# Reading a nanobody interface on LSm6

The target is U6 snRNA-associated Sm-like protein LSm6, a small eukaryotic subunit of the ring-shaped LSm complexes that bind RNA. The site is mostly a surface of beta strands, where aromatic and aliphatic side chains lie among charged and polar ones. The binder is a nanobody of 123 residues.

Target sequence: MSRKEPLSQFIQQIHGRPVVVKLNSGVDYRGVLACLDGYMNIALEQTEEYVNGQLKEKYGDAFLRGNNVLYISSQKRRYN

Starting nanobody: DVQLVESGGGLVQPGGSLRLSCAASGFTFSNSDMGWFRQAPGKEREFIGAITGGDSRPFYAISEKGRFTISRDNSKNTLYLQMNSLRPEDTAVYYCAKGINSDVIARGIFVYWGQGTLVTVSS

Modelled complex:
């Protein structure tokens, strides 16, 4: 039995919020979630790339291929 | 060699529409991430959006979402930008671009550019 109801609820809760996206490569992307589709393709704003915990690049608006995504994690609080 | 040729630019009234085309050759178009950029006089080149190779998924810079649509026809090796509700602020040279292979698709991965097509929106 596989249903996507819990995932859909989670996506709705984090839309427009800061997230961390970890890719299968081990690279992290932090940004504001702008769009997520049914193939886990992700559009982020204010995107920063972290490798081994170090900031490597700032991309602004960026798109991540869903096939490369290991997980998406929300930040529970918003900060200024 | 990679070649990108934009067309479809011209003079249009505010509120009007244009469809830009980008004819691509010299590479496997269907597998390549493609993007659209524009540059108004005296401004930095601005990222409009991109469309993925393989699955043809578009994404947009947040400021242009809703008015512009990126699409591709892999059988014709052609990238499109449909622009609606045009405003004088949209006056710019519009560029088609081809990206390198990358897990992230952002303005910095686009290294091949067309010559551009001028869009003028007169008020």
């Amino acid at each position: 039995m596989s249903r996507k109801e819990p995932l859909s609820q989670f996506i709705q809760q984090i839309h427009g919020r800061p997230v961390v996206v970890k890719l299968n490569s081990g690279v992290d992307y932090r940004g504001v979630l702008a769009c997520l589709d049914g193939y886990m393709n992700i559009a982020l704003e204010q995107t920063e790339e972290y490798v081994n915990g170090q900031l490597k690049e700032k991309y602004g608006d960026a798109f991540l291929r869903g096939n490369n995504v290991l997980y998406i994690s929300s930040q529970k609080r918003r900060y200024n | 060699d990679v070649q990108l040729v934009e067309s479809g630019g011209g003079l249009v009234q505010p509120g009007g529409s244009l469809r830009l085309s980008c004819a691509a050759s010299g590479f496997t178009f269907s597998n390549s991430d493609m993007g659209w950029f524009r540059q108004a006089p005296g401004k930095e080149r601005e990222f409009i959006g991109a469309i993925t190779g393989g699955d043809s998924r578009p994404f947009y810079a947040i400021s242009e979402k809703g008015r512009f649509t990126i699409s591709r026809d892999n059988s014709k090796n052609t990238l499109y930008l449909q622009m609606n509700s045009l405003r004088p602020e949209d006056t710019a040279v519009y560029y088609c671009a081809k990206g390198i292979n990358s897990d992230v698709i952002a303005r910095g991965i686009f290294v091949y550019w067309g010559q551009g097509t001028l869009v003028t929106v007169s008020s």

Every structure here is computed, and every binding outcome is inferred from those models rather than measured. Residues are numbered sequentially along each chain, without an antibody numbering scheme.

In the starting model, the nanobody's CDR3 loop lies against target L23, Y29, Y59, A62, F63 and L64. CDR2 meets target Y39, A62 and F63, CDR1 pairs with target R65, and the framework touches target E45. Each variant is made from, and compared with, the best design so far, called the template.

1. I100V/S102T is evaluated for its effect on binding, and the predicted call is strongly unfavorable. In the template's CDR3, I100 has no steady target contact and S102 only grazes target R65. The variant cannot be placed on the target with confidence. Such sparse contacts do not explain so large a loss, and neither mutation can be singled out.

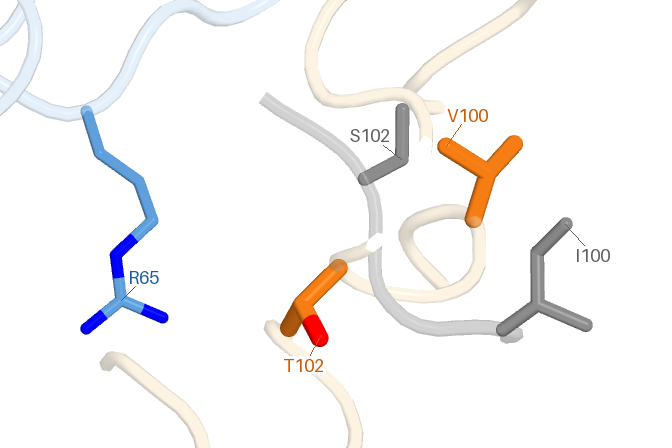
Binder mutations S102T and I100V with target R65, showing old side chains in gray, new ones in orange and target residues in blue. Here and below, any dashes link polar atoms that lie close in one sampled model; the text goes by what most predictions agree on, which may be fewer bonds.

2. Here's the takeaway for F59Y: predicted binding deteriorates sharply. Binder F59, in CDR2, rests against target A62 and F63, and with tyrosine there the model finds no reliable pose. The only addition is a hydroxyl, which suggests that this nonpolar contact lacks either the room or a hydrogen-bond partner for it.

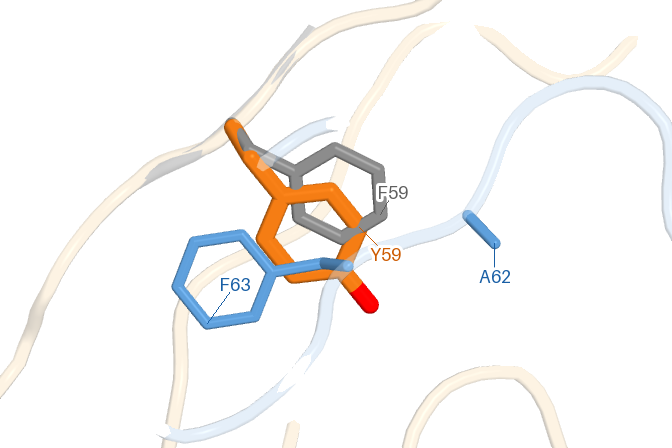
F59Y laid onto the template's pose, beside target A62 and F63.

3. D33Q/I105V is likely a major setback. Binder D33, in CDR1, forms a salt bridge with target R65, while I105, in CDR3, packs against target F63 and hydrogen-bonds to it backbone to backbone. The variant has no dependable pose. Glutamine removes the charge and valine trims the packing surface, so either could be responsible.

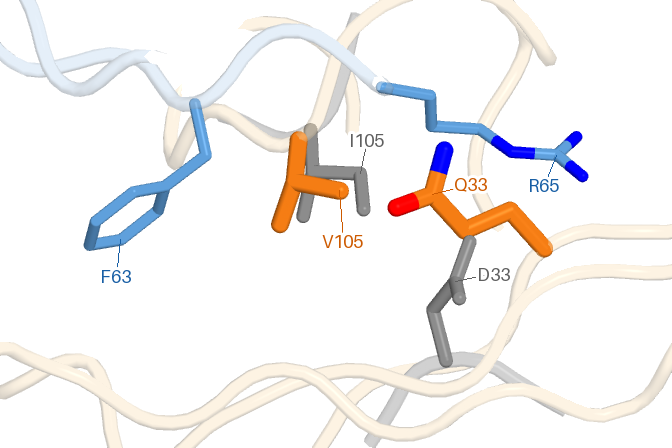
I105V and D33Q with target F63 and R65.

4. What F59M is predicted to do to binding is weaken it greatly. Methionine keeps this CDR2 position hydrophobic, yet no convincing complex emerges. Hydrophobicity alone seems insufficient: target A62 and F63 may need the flat, rigid face of a phenyl ring, which a flexible chain cannot supply.

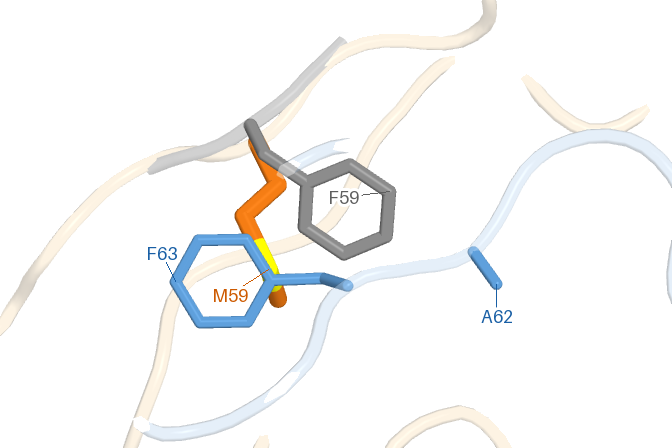
F59M overlaid on the template's pose, with target A62 and F63.

5. Relative to the template, the D33Y/F59I variant sharply reduces modelled binding. It takes away both the acid that pairs with target R65 and the ring that lies on target A62 and F63, leaving the nanobody's placement uncertain. The result fits the earlier losses at binder position 59, though the two mutations cannot be separated.

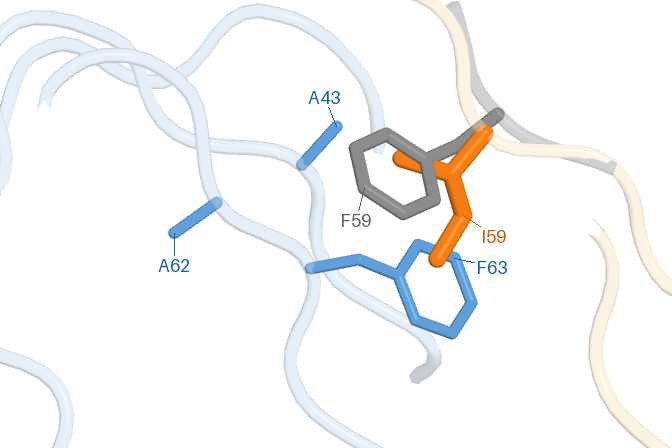
F59I on the template's pose, near target A43, A62 and F63.

6. For D55Y/I105M, the computed verdict on binding is strongly unfavorable. Binder D55, in CDR2, has no lasting target contact, whereas I105 engages target F63 through both side chain and backbone. No trustworthy pose remains. Methionine can make the same backbone bond in principle, so the cost may lie in side-chain shape, or in the bulky new tyrosine.

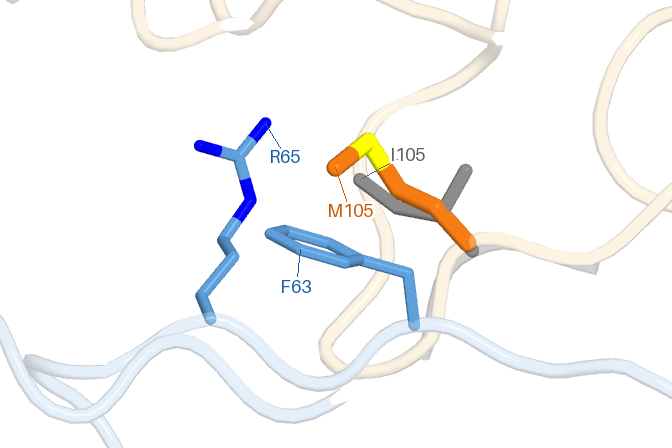
I105M with target F63 and R65.

7. The takeaway for G53W/F59M is that predicted binding falls steeply. Binder G53, in CDR2, just brushes target R65, and F59 lies against target A62 and F63. The variant's own contacts cannot be read reliably. Since F59M alone already brings a large loss, this says little about tryptophan at position 53.

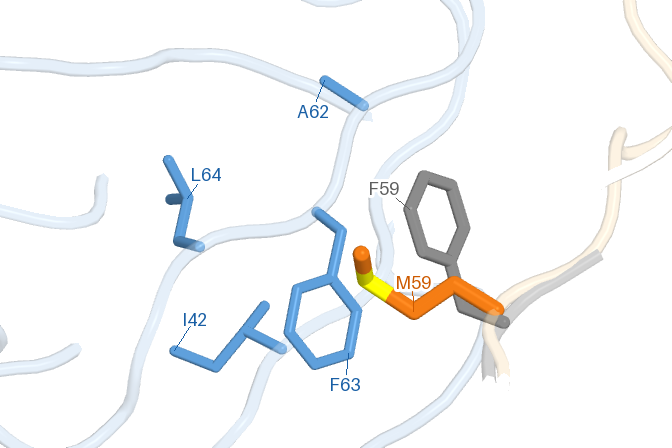
F59M superimposed on the template's pose, among target I42, A62, F63 and L64.

8. D33A/D103L is likely a large step backward. Binder D103, in CDR3, leans on target L23, so leucine might seem a natural partner. But alanine at binder position 33 cannot keep the salt bridge to target R65, and the model settles on no clear arrangement. Losing that charge pair is a plausible cause, although the leucine may also contribute.

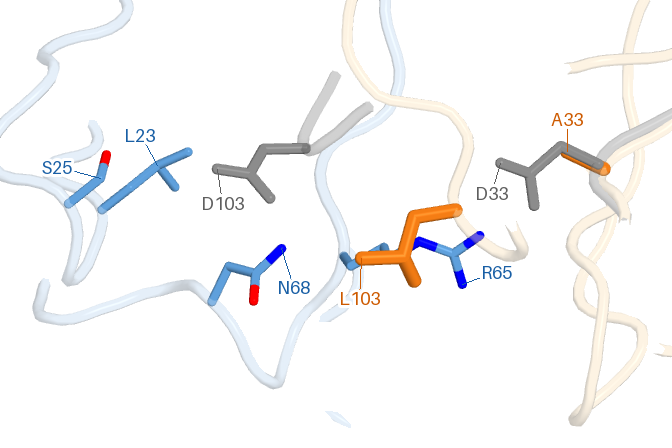
D103L and D33A laid onto the template's pose, with target L23, S25, R65 and N68.

9. The expected effect of F59I/V104I on binding is to weaken it severely. Binder V104, in CDR3, nestles among target Y29, Y59 and L64, and isoleucine could crowd that spot. The variant also gives up the binder's F59 ring against target A62 and F63. With no credible pose and both mutations present, the effect of V104I stays unknown.

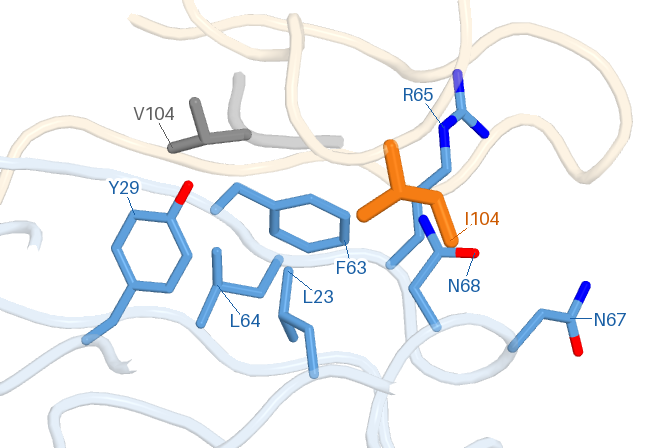
V104I on the template's pose, with nearby target residues including L23, Y29, F63 and L64.

10. Compared with the template, D103S/A106I greatly reduces predicted binding. Binder D103 touches target L23, and the small A106, also in CDR3, fits against target Y59 and A62. The variant does not dock convincingly. Isoleucine may be too bulky for a space that suits a methyl group, or serine too short to keep its contact.

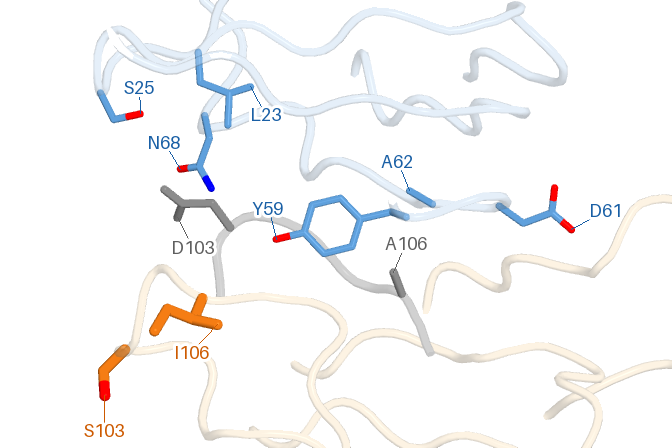
A106I and D103S overlaid on the template's pose, with target residues including L23, S25, Y59 and A62.

11. R57I/F59V is assessed for binding, and the computed call is strongly unfavorable. In the template's CDR2, R57 lies against target Y39 and F59 covers target A62 and F63. Both become shorter, branched residues, and the pose becomes unreliable. Loss of the phenyl ring is a reasonable suspect, but this pair does not isolate it.

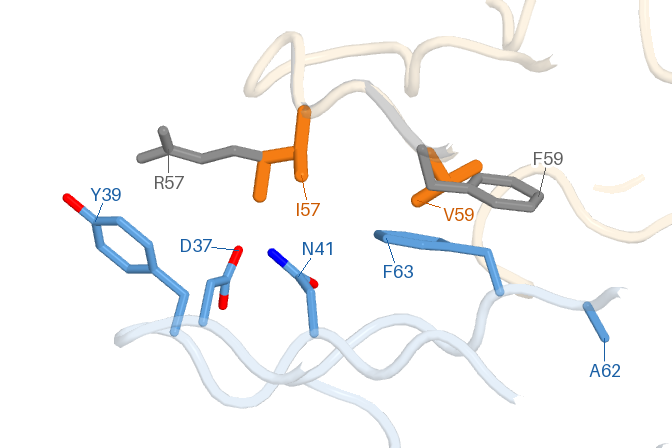
R57I and F59V on the template's pose, with target D37, Y39, N41, A62 and F63.

12. Here's the takeaway for G108S: predicted binding improves. Binder G108, in CDR3, has no steady target contact, while serine lightly touches target Y59. Nearby, binder I105 gains packing against target R65. Serine's own contact is slight, so the benefit may come from restraining the loop, since glycine allows more backbone freedom. G108S is carried into the template.

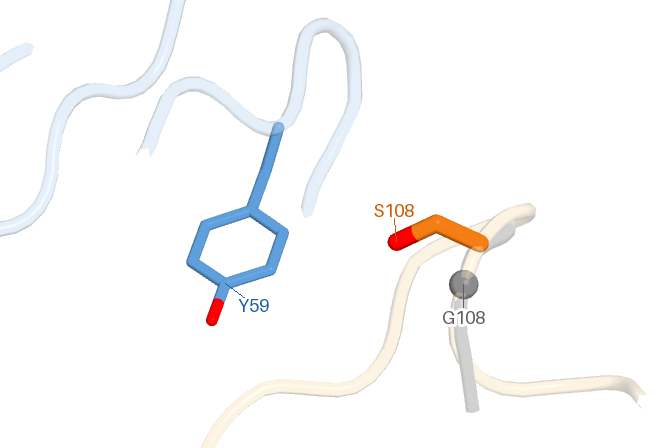
G108S beside target Y59.

13. V104Y/S108W is likely a serious setback. The template's V104 sits among target Y29, Y59 and L64, and S108 skims the same Y59. With large aromatics at both CDR3 positions, no well-defined complex is predicted. Overcrowding is a plausible reading, though either ring could cause it.

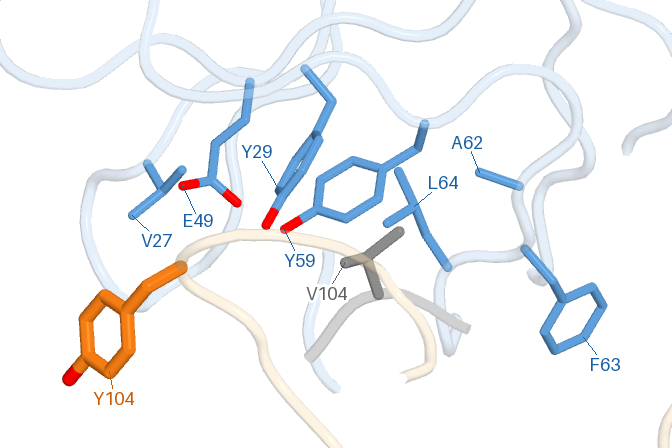
V104Y laid onto the template's pose, with target residues including Y29, Y59 and L64.

14. What R57G/F59Y does to modelled binding is weaken it drastically. In the current template, binder R57 forms a salt bridge with target D37 and rests on target Y39, while binder F59 meets target F63. The variant lacks a reliable pose. Glycine cannot make arginine's side-chain contacts, but F59Y was already costly alone and may be enough to explain the loss.

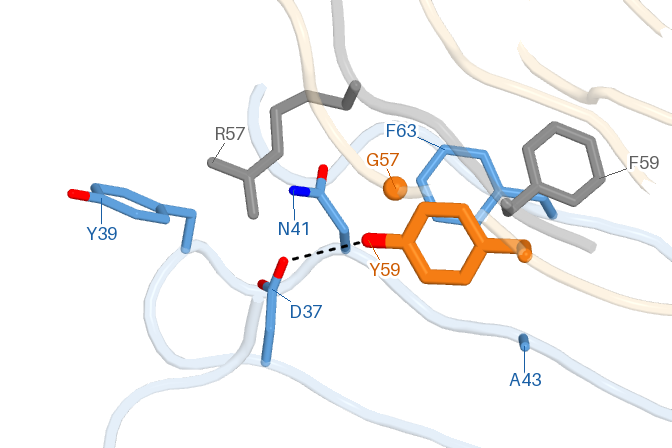
F59Y and R57G with target D37, Y39, N41, A43 and F63.

15. Relative to the template, the V104W variant is predicted to reduce binding by a wide margin. Valine's fit against target Y29, Y59 and L64 gives way to an uncertain placement. This single mutation ties the loss to binder position 104, and suggests that the hydrophobic patch has no room for an indole ring.

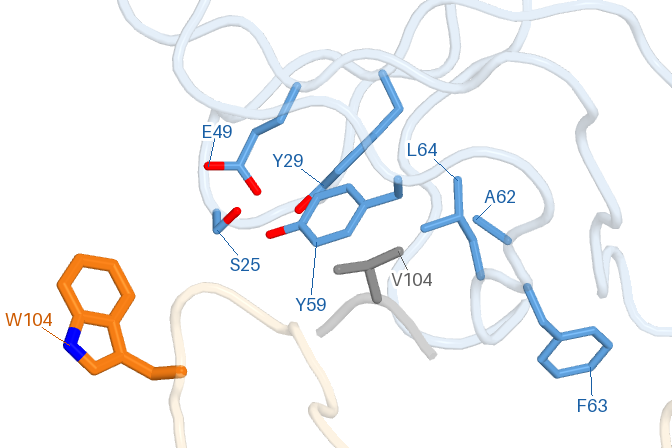
V104W overlaid on the template's pose, with target residues including Y29, E49, Y59 and L64.

16. On T52I/V104N, the predicted call is strongly unfavorable. Binder T52, in CDR2, packs against target F63, and V104 against target Y29, Y59 and L64. The model cannot position the variant confidently. Asparagine is close to valine in size but puts a polar amide into a largely nonpolar patch. That may be the cost, although the larger residue at position 52 could also interfere.

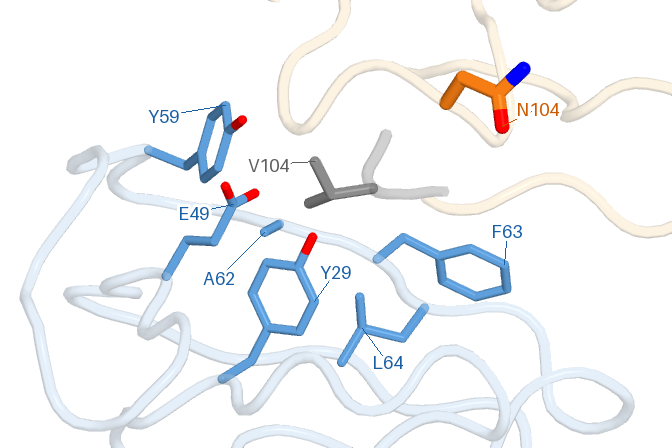
V104N on the template's pose, with target residues including Y29, Y59, F63 and L64.

17. The takeaway for N31S/D103Q is that computed binding improves. Binder position 31, in CDR1, makes no steady target contact before or after. In CDR3, Q103 keeps the packing against target L23 and adds hydrogen bonds to target S25 and Y29, while binder I105 loses its packing against target R65. Glutamine's longer reach and its ability to donate hydrogen bonds offer a plausible explanation, though a contribution from N31S cannot be excluded. Both mutations join the template.

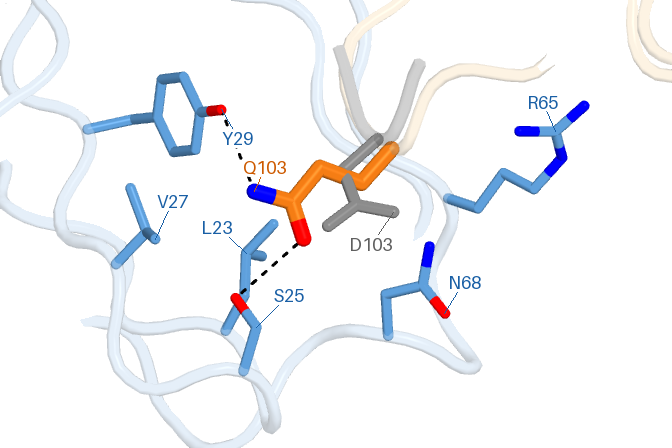
D103Q with target residues including L23, S25 and Y29.

18. D55N/R57I is likely an improvement. In this template, binder R57 only brushes target Y39 and N41, whereas I57 packs against target N41 and F63. Binder position 55 goes from no steady contact to a light touch on target N41. Closer CDR2 packing may explain the gain, though neither mutation is tested alone. R57I also appears in variant 11, which points toward F59V as the problem there, albeit on a different template. Both mutations are kept.

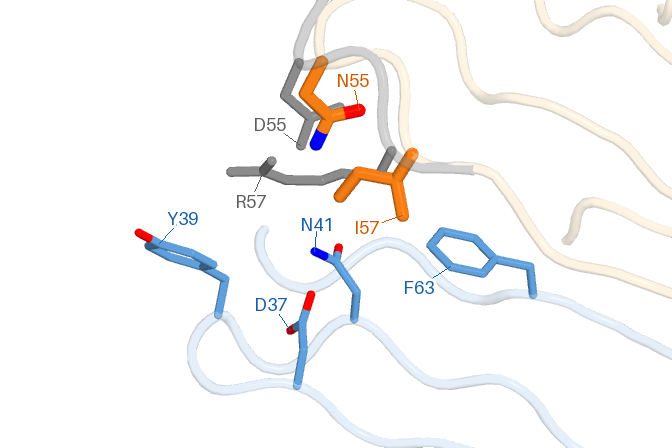
R57I and D55N with target D37, Y39, N41 and F63.

The best design overall carries N31S/D55N/R57I/D103Q/G108S. It is predicted to bind far better than the starting nanobody, and its interface is modelled with confidence.

Final sequence: DVQLVESGGGLVQPGGSLRLSCAASGFTFSSSDMGWFRQAPGKEREFIGAITGGNSIPFYAISEKGRFTISRDNSKNTLYLQMNSLRPEDTAVYYCAKGINSQVIARSIFVYWGQGTLVTVSS

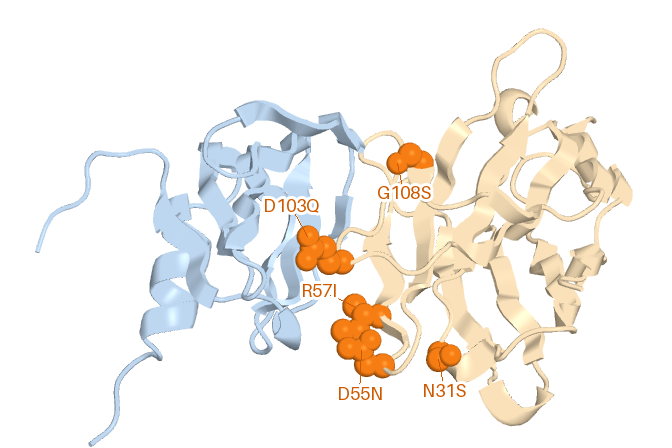
The whole final complex, with the target in pale blue, the binder in pale orange and side chains that differ from the start as orange spheres.

The predictions favor a binder that surrounds target F63 with closely fitting side chains. Binder T52, I57, F59 and I105 all pack against it, and I105 also pairs with its backbone. Phenylalanine is the clear preference at binder position 59, where tyrosine and methionine each bring a large predicted loss on their own. The neighboring patch of target Y29, Y59, A62 and L64 appears to suit compact nonpolar residues, supplied by binder V104 and A106.

Around that core, the models favor matched polar groups: an acid at binder position 33 for target R65, and glutamine at 103 to reach target S25 and Y29. Serine is preferred to glycine at binder position 108. Backbone hydrogen bonds also link binder S102 to target R65, and framework I62 to target D61.

The predictions argue most directly against replacing binder F59 or putting a large ring at position 104. Removing the charge at 33, making 104 polar, reshaping I105, enlarging A106 and altering I100 and S102 also look risky, though that evidence comes only from paired mutations.